# Reading a nanobody interface on a DUF1203 protein

The surface this nanobody covers is a short helix, the loop that follows it and the nearby N-terminus of the target, a DUF1203 domain-containing protein from Actinomycetes. The patch mixes small and hydrophobic side chains with acidic ones. Every structure and binding effect described here is computed, and none is measured.

Target sequence: MDVRAVPAEVLAGLRRADDAGRARAAETTEAGGHPLRCCLTRARPGDRIVLLSYAPLLRWAAETGCDPGPYLETGPVFVHAEPCAGHPGGWPAGFHGGHRVLRAYSADGRILGGRIGEPEELPLIAAELLADPANAVLHVRAVEYGCFLHEVRRA

Starting nanobody: EVQLQASGGGLVQAGGSLRLSCAASGSDFTLPVVAWYRQSPGKERELVAKSALDVSKYADSVKGRFTISNDAAKNTVDLQMNSLKPEDTAVYYCNADFYLRTGRYTERVDVWGQGTQVTVSS

Computed backbone of the complex, before any changes:
């Protein structure tokens, strides 16, 4: 499976103007702990971070030529304020602190369903969902706040 | 129609090994999601090992001793059982539970093999 952070080239554009058309100000986090979608790690105290509006299906549409229509969704994501090393691949150790929803999308960007699991269950749930060829991409999301965390694709 | 046949059970001494095999017939498709379960007398059936794509999961009681593997060329899923203990004595079942897309239609495949008895003596 291919576990993906938001790509560095996408983030370069978002740091100039996010998916709501805004240039967002960076801040220094005192407490840390924010889930960073640039690298799939948790912010440390003192890290420089920024909260951006992000629409993952816009990138899917650009890649595939599909029109997700009303299933487009824009929401908040924390990232490092500056370029970072990114995510080397695989399920991110220590990133998922609680249960998550894995939302399945068709190639045309339509929601086909989803499943909830604890962090240790997520790799198997993702593999089971992606074993169905109708599911083209998964979005891993927080449950209570619903925020996008990262994609999962077949390798 | 997909059918599963479990084999490889038998009587073995504690510390020994067995290899169970789950053969698929009636289809040319690779089985993307396959599991091994076991059931001891008077207990509920429990998951032993599951394979989905490139992910394998094991019950805590068998981690490090059992290995699930796929042979896509033969449409078999094997369970290698090493360092067997008397508490591993059970009837072992294989299961395939996945979605098969045929043209415009999606069909759920949820099939079970007949069980194979594993008995581990002390």

Numbering runs sequentially along each chain and follows no antibody scheme. In the starting model, the binder's CDR2 lies along the target helix, which presents P123, L124, A127, E128, L130 and A131, and the binder's K50 forms a salt bridge with E128. CDR3 reaches toward the target loop at D132, P133 and A134. Each step makes one or more substitutions in the baseline, meaning the best design so far, and is compared with it.

## Step 1: V109A

V109, in the binder's CDR3, has no lasting contact with the target. V109A yields a binder predicted to grip the target about as firmly as the baseline. Alanine makes no steady contact either, so the two lost methyl groups probably contribute little to the interface. V109 stays.

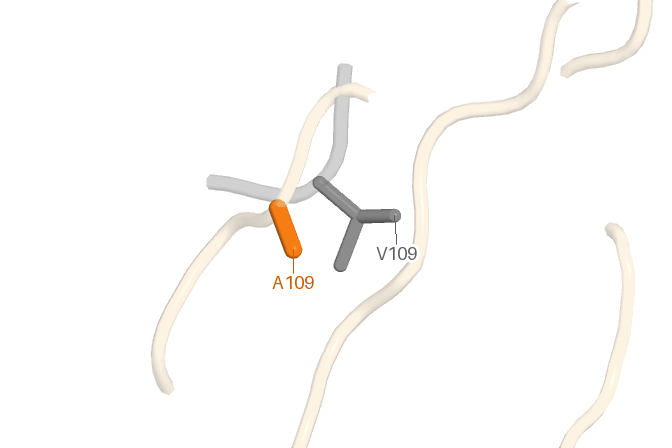
V109A, with no target residue near enough to draw; close-ups show the old side chain in gray, the new one in orange and any target residues in blue. Only one of the repeated predictions is pictured each time, with dashes for its possible hydrogen bonds; the discussion ignores those that don't recur across predictions.

## Step 2: D54T

The binder's D54, in CDR2, hydrogen bonds to the backbone of the target's M1. The calculations indicate that D54T strongly disfavors complex formation. The variant has no reliable docked arrangement, so its contacts cannot be read. Threonine can hydrogen bond, but it is uncharged and branches close to the backbone, and it may be unable to reproduce the carboxylate's hold on the start of the target chain. D54 is kept.

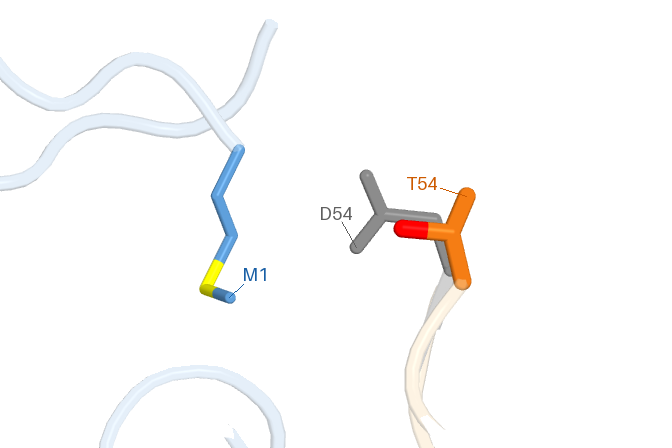
D54T beside the target's M1.

## Step 3: A52V+L53F+Y99L

In CDR2, A52 sits against the target's A127 and E128, while L53 rests on A127, L130 and A131. In CDR3, Y99 leans on the target's D132. A52V+L53F+Y99L leaves the nanobody a much weaker predicted binder, with no dependable position on the target. Larger side chains at 52 and 53 could crowd the helix, and leucine at 99 gives up the aromatic ring. Any of these could be responsible, and none is carried forward.

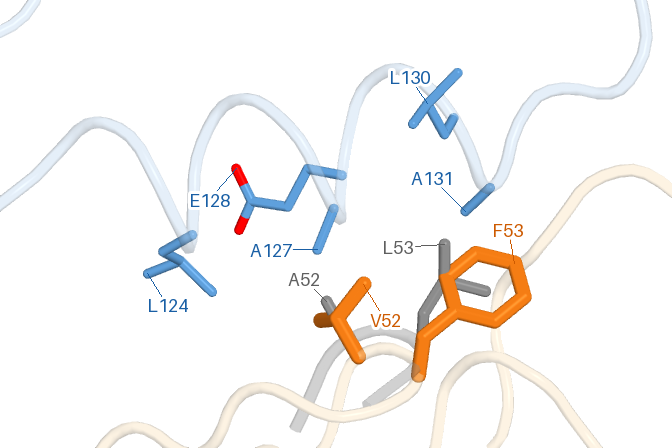
L53F and A52V with the target's L124, A127, E128, L130 and A131.

## Step 4: L53F+D54Y+K57Y

This step puts aromatics at three CDR2 positions: L53, which lies on the target helix, D54, which bonds to the M1 backbone, and K57, which touches the target's L124. By the prediction, this variant may well bind far less tightly than the baseline. No convincing complex emerges. Losing D54 is costly by itself in step 2 and could be enough to explain this, so the result says little about either of the other rings. The baseline stands.

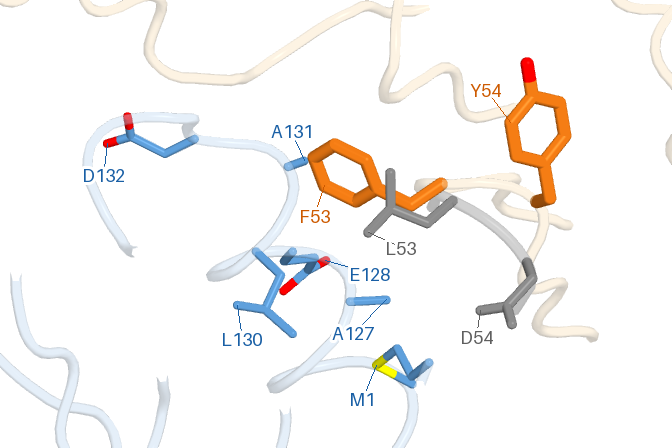
L53F and D54Y, with the variant laid onto the earlier design's pose, near the target's M1, A127, E128, L130, A131 and D132.

## Step 5: D54V

Here valine replaces the binder's aspartate that bonds to the backbone of the target's M1. The computed call for D54V is that binding is sharply down, and the model cannot place the binder with confidence. A valine side chain has no way to hydrogen bond. Since polar threonine fares badly too, the site probably needs the charge or geometry of aspartate, although both replacements are also beta-branched and might strain the loop. D54 remains.

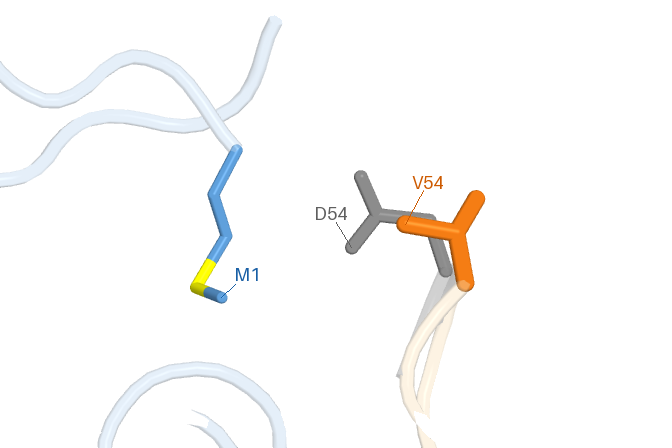
D54V next to the target's M1.

## Step 6: R101D

The binder's R101, in CDR3, only grazes the target's A134, and R101D reverses its charge. The predicted verdict is a loss, with no well-defined pose. Such a faint contact hardly explains that. An extra negative charge near the target's acidic D132 may be unwelcome, or the CDR3 conformation may shift, but either explanation could depend on the rest of this particular baseline. R101 is retained.

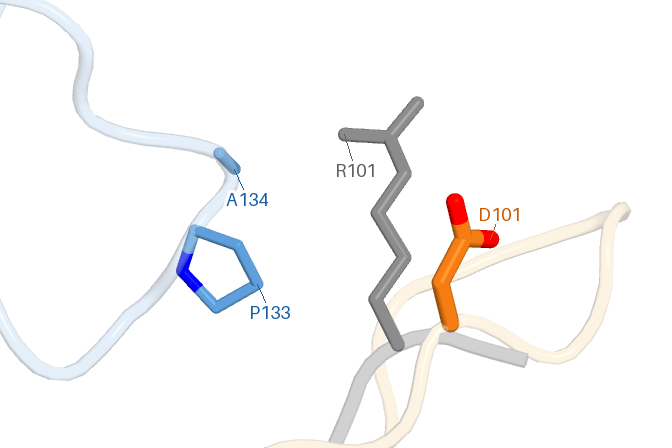
R101D near the target's P133 and A134.

## Step 7: A52W+K57I+Y99R

The binder's A52 contacts the target's A127 and E128, K57 contacts L124, and Y99 contacts D132. A52W+K57I+Y99R yields a binder expected to grip much less firmly than the baseline. Its placement is too uncertain to assign contacts. Tryptophan is a plausible culprit, because a spot where alanine already reaches the helix is unlikely to have room for an indole. However, both variants that enlarge A52 also remove Y99, so the effects cannot be separated. All three substitutions are dropped.

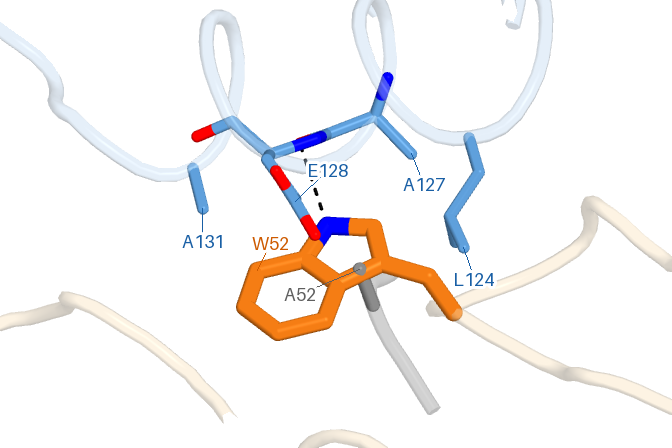
A52W with the target's L124, A127, E128 and A131.

## Step 8: T102R

T102 is a CDR3 residue with no persistent target contact. The calculations indicate that T102R favors complex formation, and it becomes the baseline. The arginine makes no persistent contact of its own, but the binder's Y99 now rests against the target's A131 and P133 as well as D132. The benefit therefore looks indirect: CDR3 may settle in a way that seats the tyrosine better. Added positive charge could also suit this acidic patch, though no new salt bridge appears.

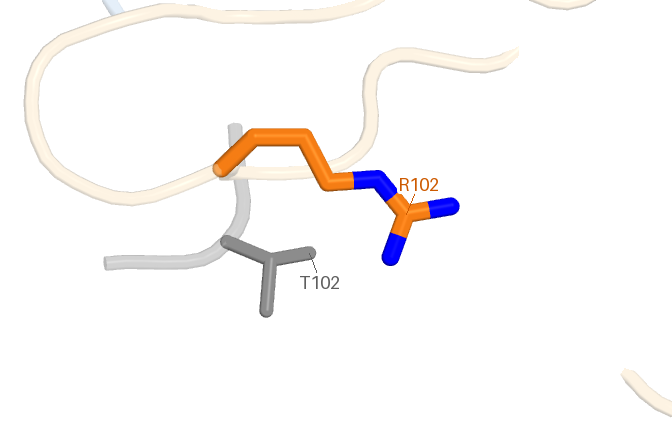
T102R, with the old binder laid onto the new pose and no target residue close enough to draw.

## Step 9: V34G

V34, at the end of the binder's CDR1, does not steadily touch the target. V34G leaves the nanobody a far weaker binder in the prediction, without a credible docked structure. No lost target contact accounts for this. Valine may help support the binding loops as they are arranged in this baseline, in which case removing its side chain could unsettle them. The baseline keeps V34.

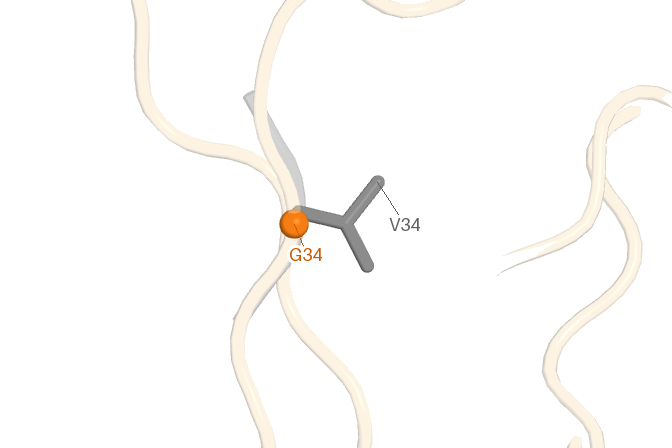
V34G, with no target residue within drawing range.

## Step 10: P32G

The binder's P32, in CDR1, by now only brushes the target's A131. Taken alone, P32G may well bind more tightly than the baseline, according to the model. Glycine also just skims A131, but the neighboring V33 gains a contact with the target's E128. Proline restricts the backbone and glycine frees it, so CDR1 can probably relax toward the helix. P32G joins T102R in the baseline.

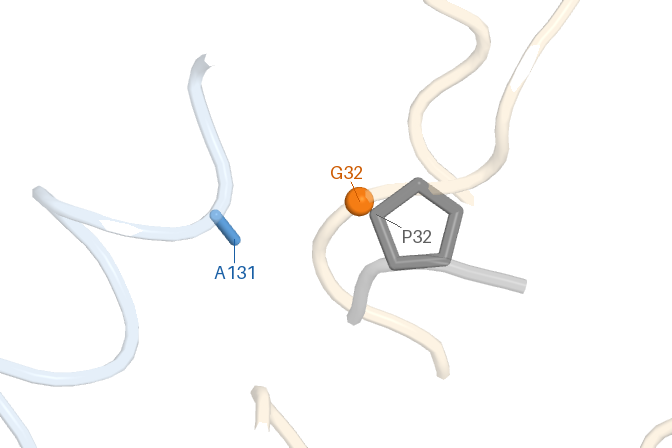
P32G beside the target's A131.

## Step 11: Y99R

The binder's Y99 now lies across the target's A131, D132 and P133, where the helix gives way to the loop. The predicted call for Y99R is that binding is far down, and no trustworthy pose remains. Arginine might seem a natural partner for D132, but a flat ring is probably better at covering the alanine and proline on either side. This single substitution shows that Y99 matters here, and its loss may have contributed in steps 3 and 7. Y99 stays.

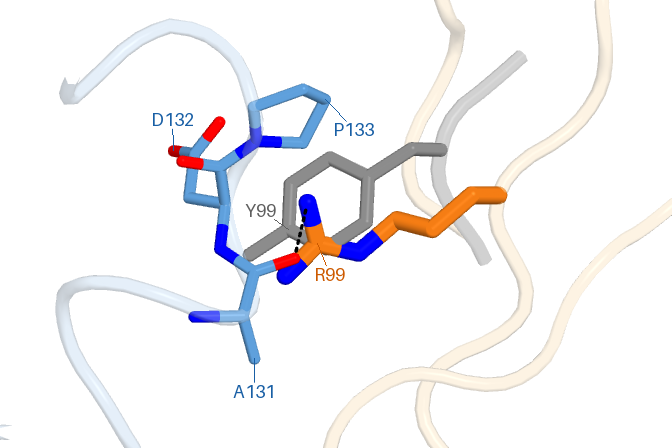
Y99R with the target's A131, D132 and P133.

## Step 12: D97I

D97, at the base of the binder's CDR3, makes no stable contact with the target. The computed verdict on D97I is neutral. Isoleucine finds no target partner either. Trading a charge for a hydrophobic group has little effect, which suggests that the interface does not depend on this side chain. The baseline keeps D97.

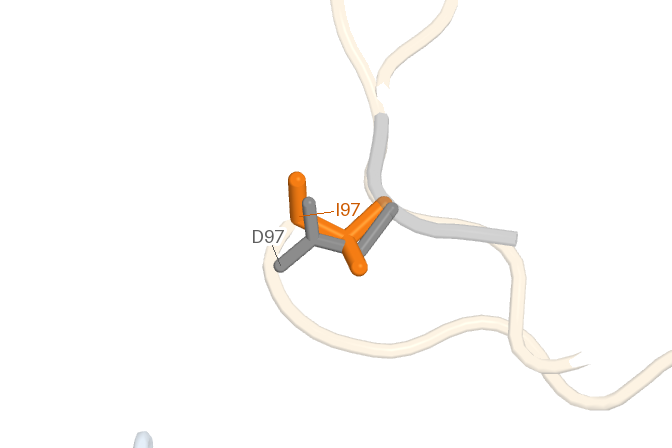
D97I, with no target residue close enough to show.

## Step 13: V34G+K57V+F98V

Of these binder residues, only K57 steadily touches the target, at L124. V34 is in CDR1 and F98 is in CDR3. V34G+K57V+F98V yields a binder predicted to grip more firmly than the baseline, and all three substitutions are carried forward.

V57 keeps the contact with L124, while G34 and V98 make no steady target contact. Elsewhere, the binder's T106 gains a hydrogen bond to the target's D132. Valine is a reasonable partner for leucine, and the smaller residues at 34 and 98 may let the loops repack, but no single change can take the credit. Notice that V34G is heavily penalized in step 9. Its effect evidently depends on context, perhaps on its two companions or on the P32G acquired since.

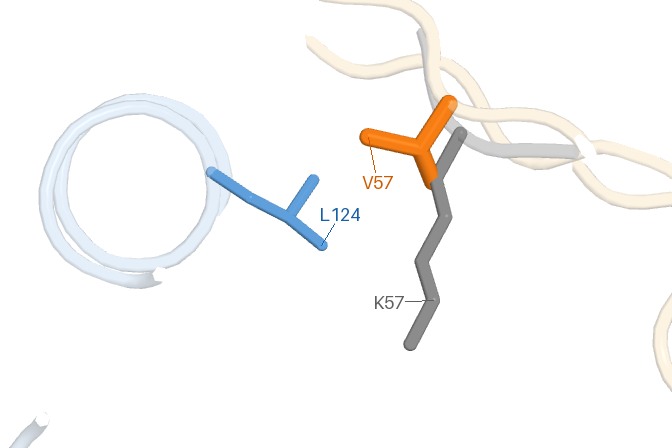
K57V against the target's L124.

## Step 14: V109A

V109A is tested on the updated baseline, where the binder's V109 still has no regular target contact. The calculations indicate that it is roughly neutral toward complex formation. Alanine again stays clear of the target, and the same result in two backgrounds suggests a tolerant position. V109 is left in place.

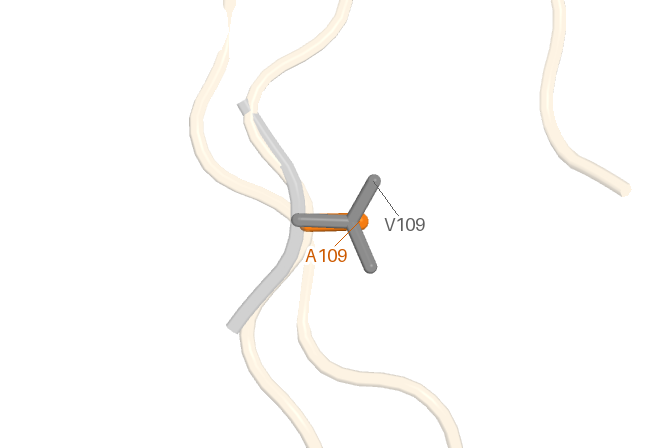
V109A in the updated baseline, with no target residue near enough to draw.

## Step 15: G32A+L53I+T106I

The binder's G32 lightly touches the target's A131, and L53 rests on A127 and L130. T106 hydrogen bonds to D132 and lies against P133. G32A+L53I+T106I leaves the nanobody a much weaker predicted binder, with no settled position on the target. Alanine may restrict CDR1, isoleucine at 53 moves the branch point toward the backbone and may fit the helix poorly, and isoleucine at 106 removes a hydroxyl. This step cannot tell those effects apart, and the baseline is unchanged.

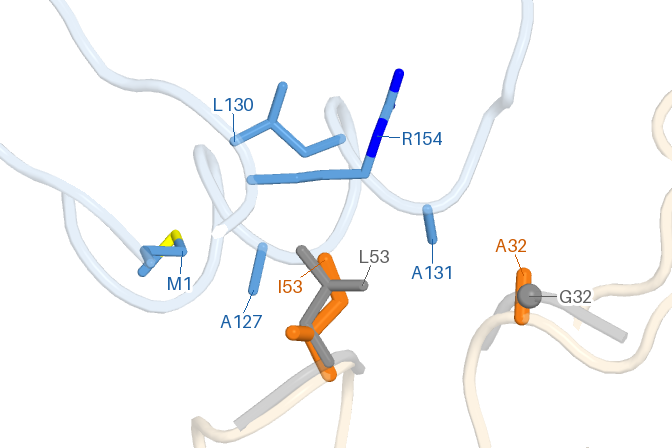
L53I and G32A with the target's M1, A127, L130, A131 and R154.

## Step 16: D28N

D28, in the binder's CDR1, has no sustained contact with the target. Taken alone, D28N may well bind about as tightly as the baseline in the model. Asparagine preserves the shape, removes the charge and likewise makes no sustained contact. This charge is probably too peripheral to matter much, and D28 is kept.

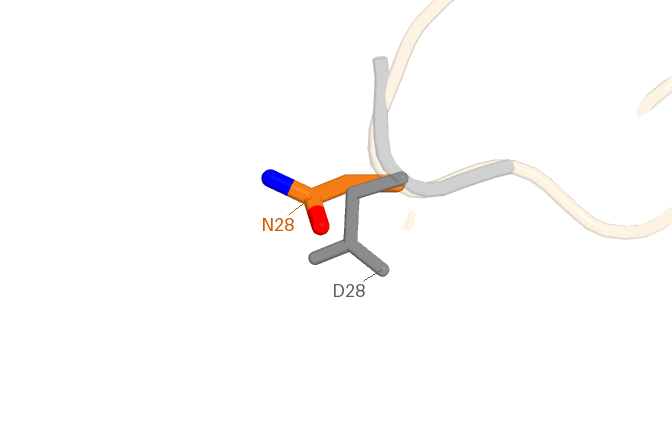
D28N, with no target residue close enough to appear.

## Step 17: R101D+T106I+V109A

All three positions are in the binder's CDR3. R101 and V109 have no steady target contact, whereas T106 bonds to D132 and touches P133. The computed call for R101D+T106I+V109A is that binding is flat, so the baseline holds.

D101 and A109 make no steady contact, and I106 only grazes D132. The T106 hydrogen bond thus appears dispensable, at least in this combination, which shifts suspicion in step 15 toward G32A or L53I. The penalty for R101D in step 6 is not evident here either, perhaps because the baseline has changed or because the companion substitutions offset it.

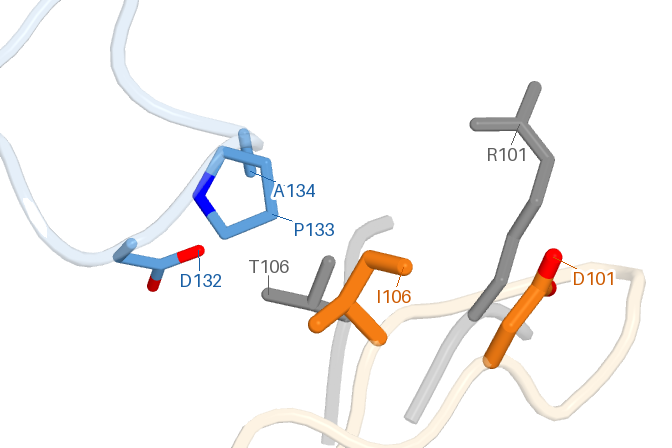
T106I and R101D near the target's D132, P133 and A134.

## The resulting design

The best design is the baseline from step 13, carrying P32G+V34G+K57V+F98V+T102R. It is predicted to bind far better than the starting nanobody, although confidence in the modelled interface is only moderate.

Final sequence: EVQLQASGGGLVQAGGSLRLSCAASGSDFTLGVGAWYRQSPGKERELVAKSALDVSVYADSVKGRFTISNDAAKNTVDLQMNSLKPEDTAVYYCNADVYLRRGRYTERVDVWGQGTQVTVSS

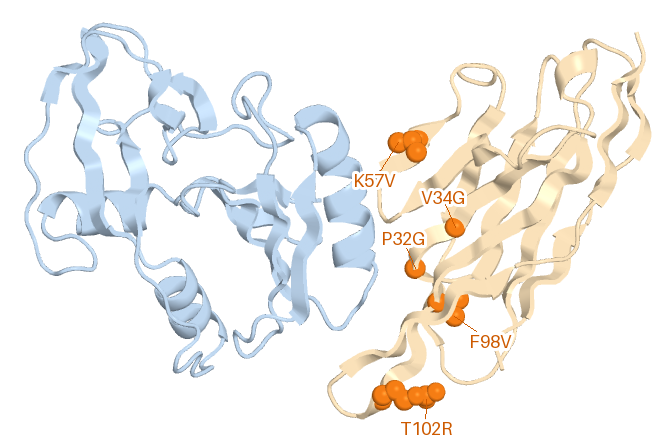
The whole final complex, with the target in pale blue, the binder in pale orange and the side chains that differ from the start as orange spheres.

## What this target wants from a binder

The predictions favor a compact, largely hydrophobic CDR2 against the target helix. The binder's A52 meets A127 and E128, L53 meets A127 and L130, V55 covers P123, L124 and A127, and V57 meets L124. Alongside them, K50 supplies a positive charge for E128, though neither K50 nor V55 is varied here. The best-supported requirements are aspartate at 54, for the backbone of the target's M1, and tyrosine at 99, across A131, D132 and P133.

Around that core, the models favor glycine at 32, which seems to bring V33 onto the target's E128, and arginine at 102, which seems to help seat Y99. The binder's T30 and T106 touch P133, and T106 adds a hydrogen bond to D132 that appears optional. Positions 28, 97 and 109 tolerate the substitutions tried.

The predictions argue against replacing D54 or trading the Y99 ring for a positive charge. They also suggest caution about enlarging A52 or reshaping L53, although that evidence comes only from combined substitutions. V34G and R101D are best avoided as isolated changes unless they are checked in the design that will carry them.